Student: The target is a DUF3231 family protein from Cytobacillus: MTEEKINLSSSELASLWTSYMQNTMSVQFLSYLRETVEDKMISQLVQTACQISEDHIAKLKSIFQQEKIPIPKGFTAEDVNIHAPKVYTDIFMLTYIHHMAKAGMLSYSGFLSLSARKDIRKLFNKTLFATADLFEQSSEIQINKGVFVRSPVIPYPKEIDMVDDKSYFKGLNPFADKRALNAVEISHLHLNFFNNVVGLKLATSFAQMSPRKEVQKICIQGKDISEKHVELFAVTLINNGLQAPIDGDVSITNSTAEVFSDKLILFQLGMLTAAGSGNYATGAAASQRHDLIINYERLAMEVGQYAKDIGNLMVELGYLEQPPGTLDKETLAKNKEKH

The starting minibinder is: GDDDDDDIDHFEFLALLRPLRQVLAEFFELYFNGNYNDDGDKLTEEEALKVTKKIVKKVAKEHGLSDKQKKILNKMVNFAVKEFFKFYGDYKNR

All structures and outcomes here are model predictions, not experimental findings.

How do the binder mutations F84M and Y88H affect the favourability of binding?

Tutor: It is predicted to be about the same, so the starting design remains our template. In helix 3, M84 keeps phenylalanine's packing on target R298 but loses target E302. Position 88 only grazes the target with either ring.

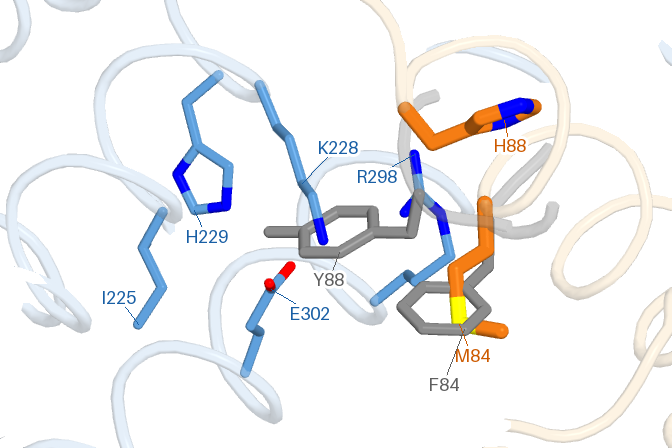
F84M and Y88H near target K228, R298 and E302, with old side chains gray, new ones orange and target residues blue. The close-ups each come from a single predicted structure, whose polar contacts are dashed; some don't hold up in repeat predictions, and the text doesn't count them.

Student: Would you expect E29D and F79Y to help engagement?

Tutor: No, predicted engagement hardly changes. The shorter D29 in helix 1 loses a hydrogen bond to target Q305 but keeps the salt bridge to target K308. Y79 in helix 3 covers target L172, D291 and I294, as phenylalanine does.

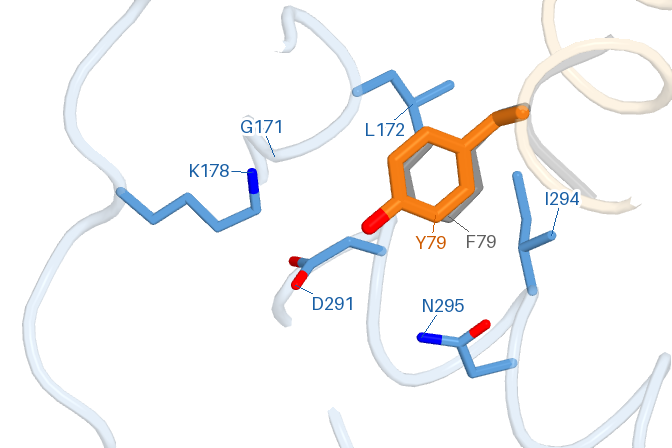
F79Y beside target L172, D291 and I294.

Student: If the binder carries F28Y and A80I, does binding get stronger?

Tutor: No, it is predicted to weaken. Y28 in helix 1 hydrogen-bonds to target E302 but leaves target R298, while the larger I80 presses on target I294 and R298. Binder L20, R21 and L24 lose some packing, so added bulk may unseat helix 1.

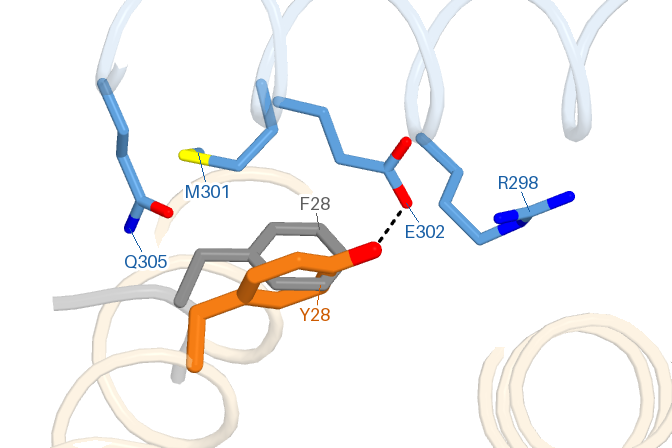
F28Y among target R298, M301, E302 and Q305.

Student: What do F84H and F87L do to the favourability of binding?

Tutor: It goes up in the model, and this mutant becomes the template. In helix 3, L87 keeps the packing on target E231 and L232 and reaches target K228, adding packing and a backbone hydrogen bond. H84 only brushes target R298 and E302. Leucine may fit this patch better than a ring, though either mutation could be responsible.

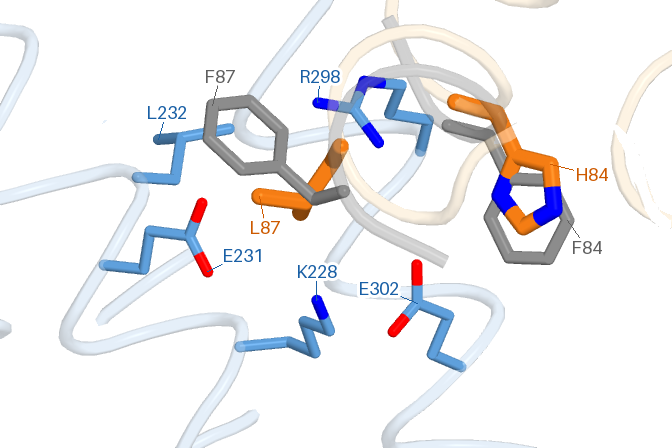
F87L and F84H with target K228, E231, L232, R298 and E302.

Student: Should D6M and E83D help the binder engage?

Tutor: No, they are expected to hinder it. In the binder's opening loop, D6 hydrogen-bonds to the backbone of target L172 and N173, whereas methionine offers only packing. D83 trades a hydrogen bond to target N295 for a salt bridge to target R298. The lost hydrogen bonds may outweigh the gains.

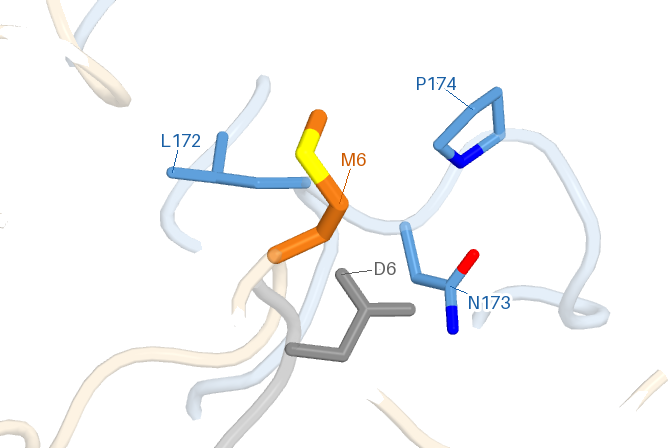
D6M near target L172, N173 and P174, with the old binder laid onto the new pose.

Student: With F28Q and M76R, would binding strengthen?

Tutor: No, predicted binding weakens greatly. Q28 gives up packing on target M301 for hydrogen bonds to the target backbone. R76 in helix 3 brings a charge against the hydrophobic target residues L172 and I294, and binder E29 and F32 lose contacts. Putting strongly polar groups on greasy surfaces is probably costly.

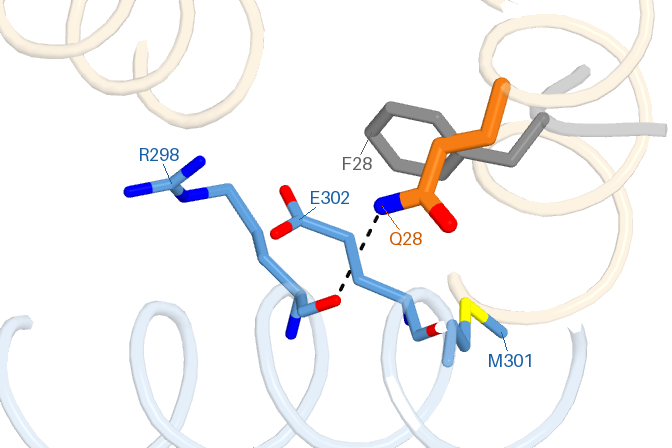
F28Q beside target R298, M301 and E302.

Student: How does binding respond to A25N and F32L?

Tutor: It is essentially unaffected in the model. In helix 1, position 25 only skims the target either way. L32 loses the ring's packing on target E302 and Q305, which suggests that packing is dispensable.

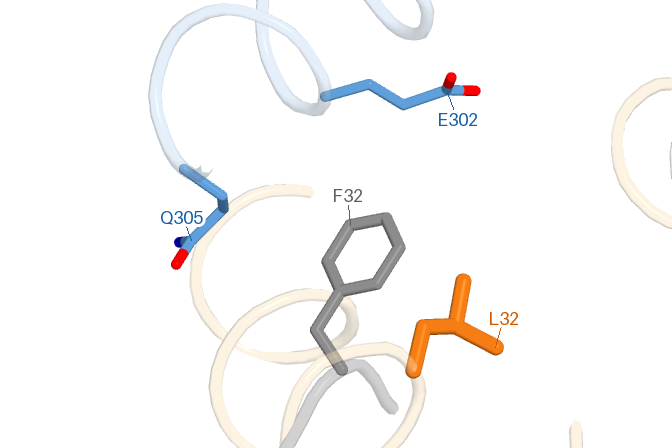
F32L near target E302 and Q305.

Student: Would you expect R21K and F28H to help?

Tutor: No, computed engagement stays about level. K21 still lies against target E297 but loses the salt bridge and its contact with target M301. H28 spreads across target M301, E302 and Q305. Losses and gains may cancel.

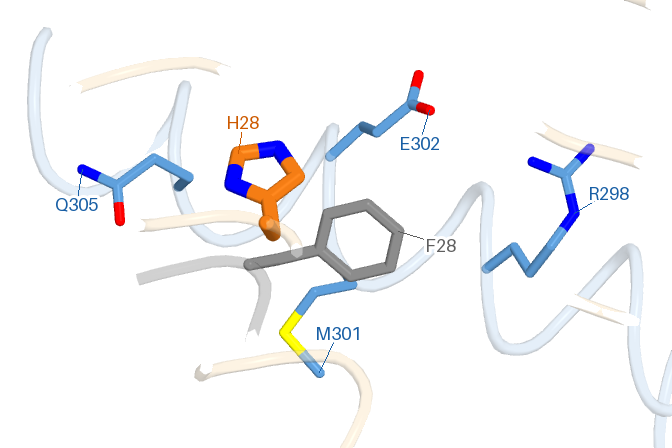
F28H among target M301, E302 and Q305.

Student: Would a mutant carrying H10Q and L24F bind more strongly?

Tutor: No, it is predicted to bind more weakly. In helix 1, Q10 retains packing on target F169 and the hydrogen bond to target H290. F24 meets target E297, R298 and M301, as leucine does. Binder E83 slips off target R298, but the contacts don't clearly explain the decline.

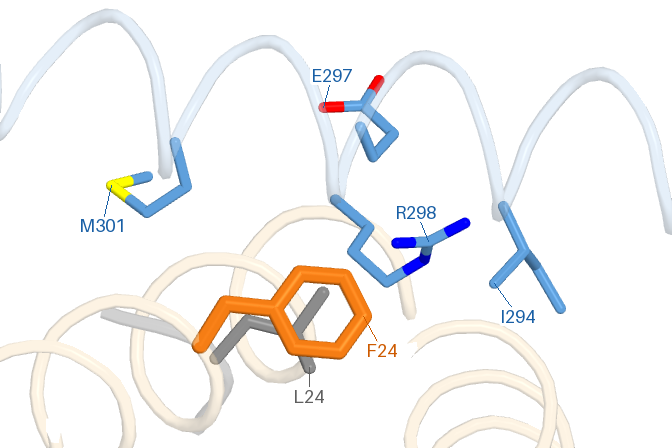
L24F against target E297, R298 and M301.

Student: How is the favourability of binding affected by A80L and L87F?

Tutor: It is computed to go down. Restoring F87 removes its contacts with target K228. L80 adds packing on target I294, while binder R21, L24 and E29 lose contacts. Both mutants that enlarge A80 disturb helix 1, hinting that space there is tight.

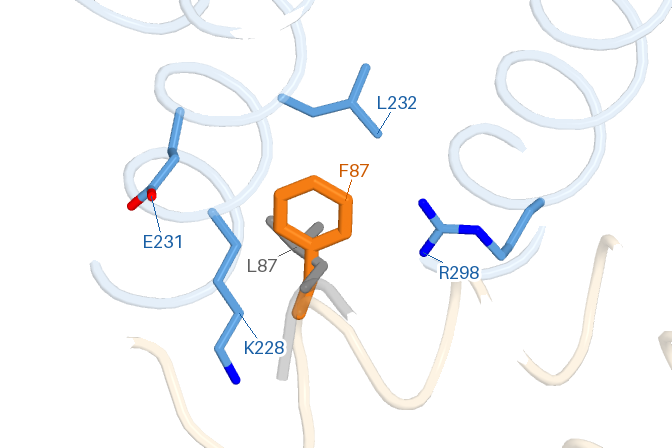
L87F beside target K228, E231 and L232.

Student: Should R18P and F28I help engagement?

Tutor: Yes, they are predicted to help, and both join the template. I28 keeps the packing on target M301 and adds target E302, although binder F32 leaves target Q305. A branched hydrophobic side chain may suit this spot. Position 18 makes no lasting target contact, but proline could reshape helix 1, so the credit is unresolved.

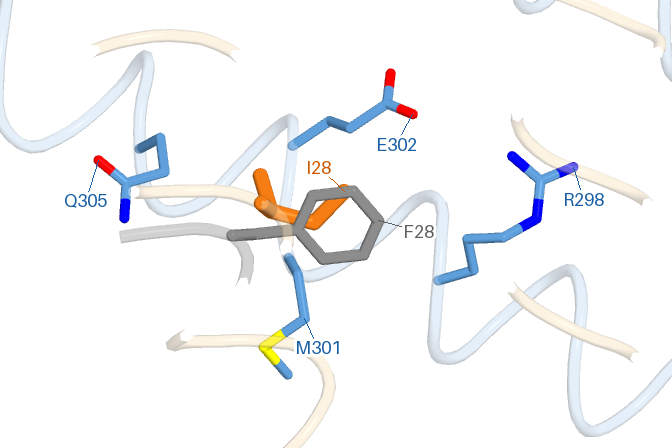
F28I among target R298, M301, E302 and Q305.

Student: If the binder carries H10K and E29L, does it bind more tightly?

Tutor: No, modelled binding weakens. K10 still rests on target F169 but loses the hydrogen bond to target H290. Leucine cannot replace E29's hydrogen bond to target Q305, and binder N33 loses its own to that residue. New polar contacts from binder D5 and D6 apparently don't compensate.

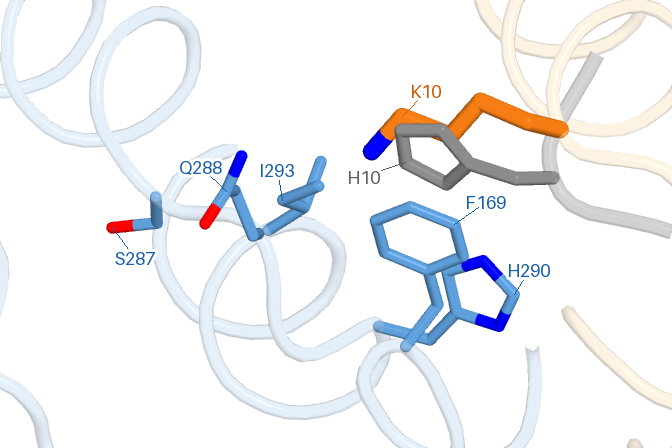
H10K near target F169 and H290.

Student: What happens to the favourability of binding with E45L and K75Y?

Tutor: It is predicted to stay about the same. Position 45 in helix 2 has no steady hold on the target either way. Y75 in helix 3 gains a hydrophobic contact with target L172, to no evident benefit.

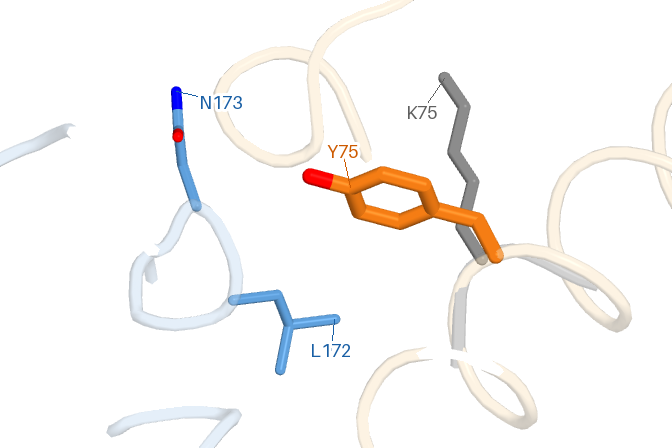
K75Y beside target L172 and N173.

Student: Would K75Y help when paired with E62K?

Tutor: No, modelled engagement again seems unaffected. Y75 reaches target L172 as before, and position 62 in helix 2 stays out of the interface. Together, the two mutants suggest this extra contact adds little.

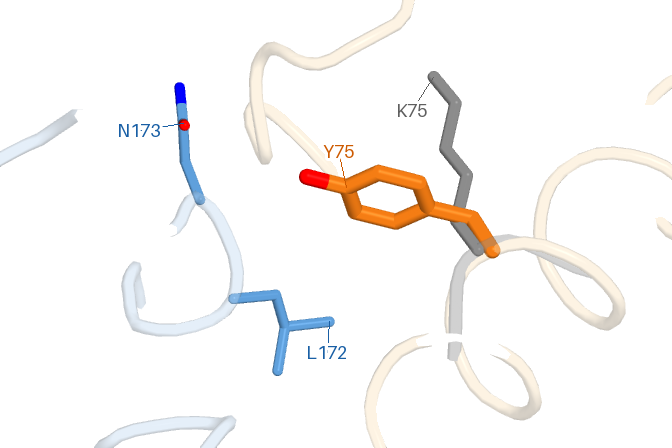
K75Y with target L172 and N173.

Student: Would binding get stronger with L20E and E29Q?

Tutor: No, it is expected to weaken. E20 in helix 1 packs against target I294 but lies near target E297, where like charges probably repel. Q29 makes only a glancing contact with target Q305. Since D29 is tolerated without that hydrogen bond, losing the acid may matter more, though neither mutation is isolated.

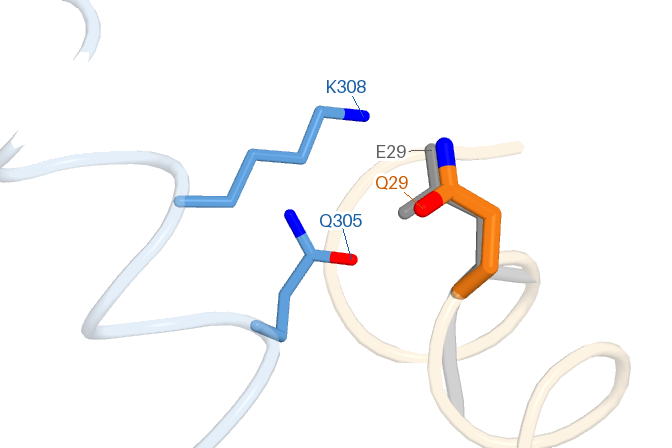
E29Q near target Q305 and K308.

Student: How do I8V and H10F affect the favourability of binding?

Tutor: It falls in the prediction. Loop position 8 is marginal before and after. F10 keeps the packing on target F169 but cannot hydrogen-bond to target H290, and binder N33 loses its bond to target Q305. Because the Q10 mutant keeps the H290 bond and still declines, histidine's shape may count alongside its polarity.

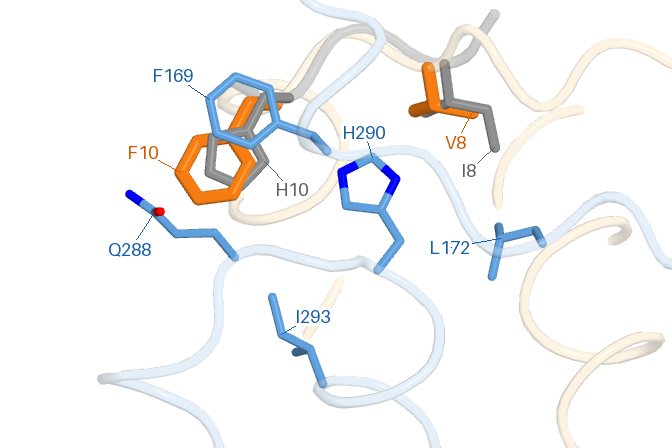
H10F and I8V near target F169, L172 and H290.

Student: Would you expect D7F and R94M to aid engagement?

Tutor: No, little change is predicted. In the opening loop, F7 exchanges a salt bridge with target K170 for packing along target K166 and K170, perhaps an even trade. Neither residue at the binder's last position holds a target contact.

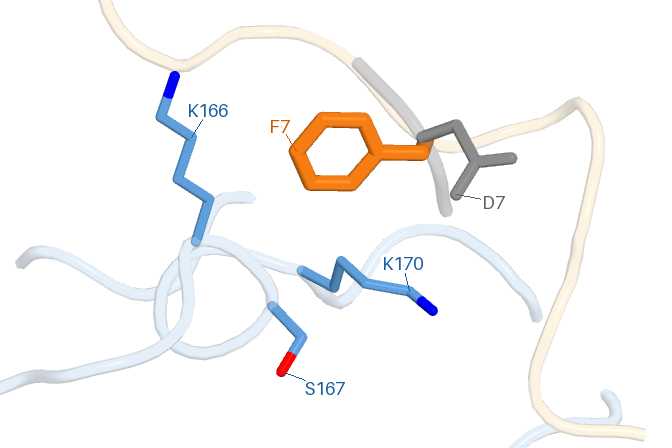
D7F beside target K166 and K170.

Student: Which design comes out best overall?

Tutor: The template carrying R18P, F28I, F84H and F87L. It has a confidently modelled interface and is predicted to bind better than the start. Its sequence is: GDDDDDDIDHFEFLALLPPLRQVLAEFIELYFNGNYNDDGDKLTEEEALKVTKKIVKKVAKEHGLSDKQKKILNKMVNFAVKEHFKLYGDYKNR

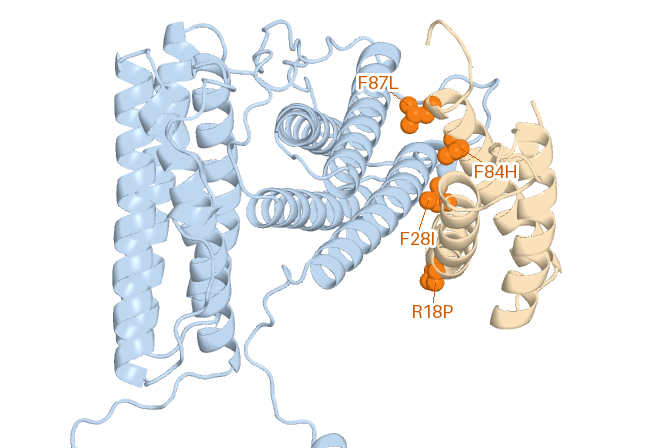
The whole final complex, with the target pale blue, the binder pale orange and the mutated side chains as orange spheres.

Student: What does this target want from a binder?

Tutor: The predictions favour hydrophobic cover along the target helix running through I293, I294 and M301, supplied by binder F13, L17, L24, I28, M76 and F79. They also favour leucine at binder 87, against target K228, E231 and L232.

Around that core, the preferred design pairs binder H10 with target H290, R21 with target E297, an acid at 29 with target Q305, and E83 with target N295. Its aspartate-rich loop meets target K166, K170 and N173.

The predictions argue against enlarging binder A80, replacing H10, removing the charge at 29, placing an acid near target E297 and, above all, combining glutamine at 28 with arginine at 76. Every mutant carries two mutations, so each single-position preference remains an inference.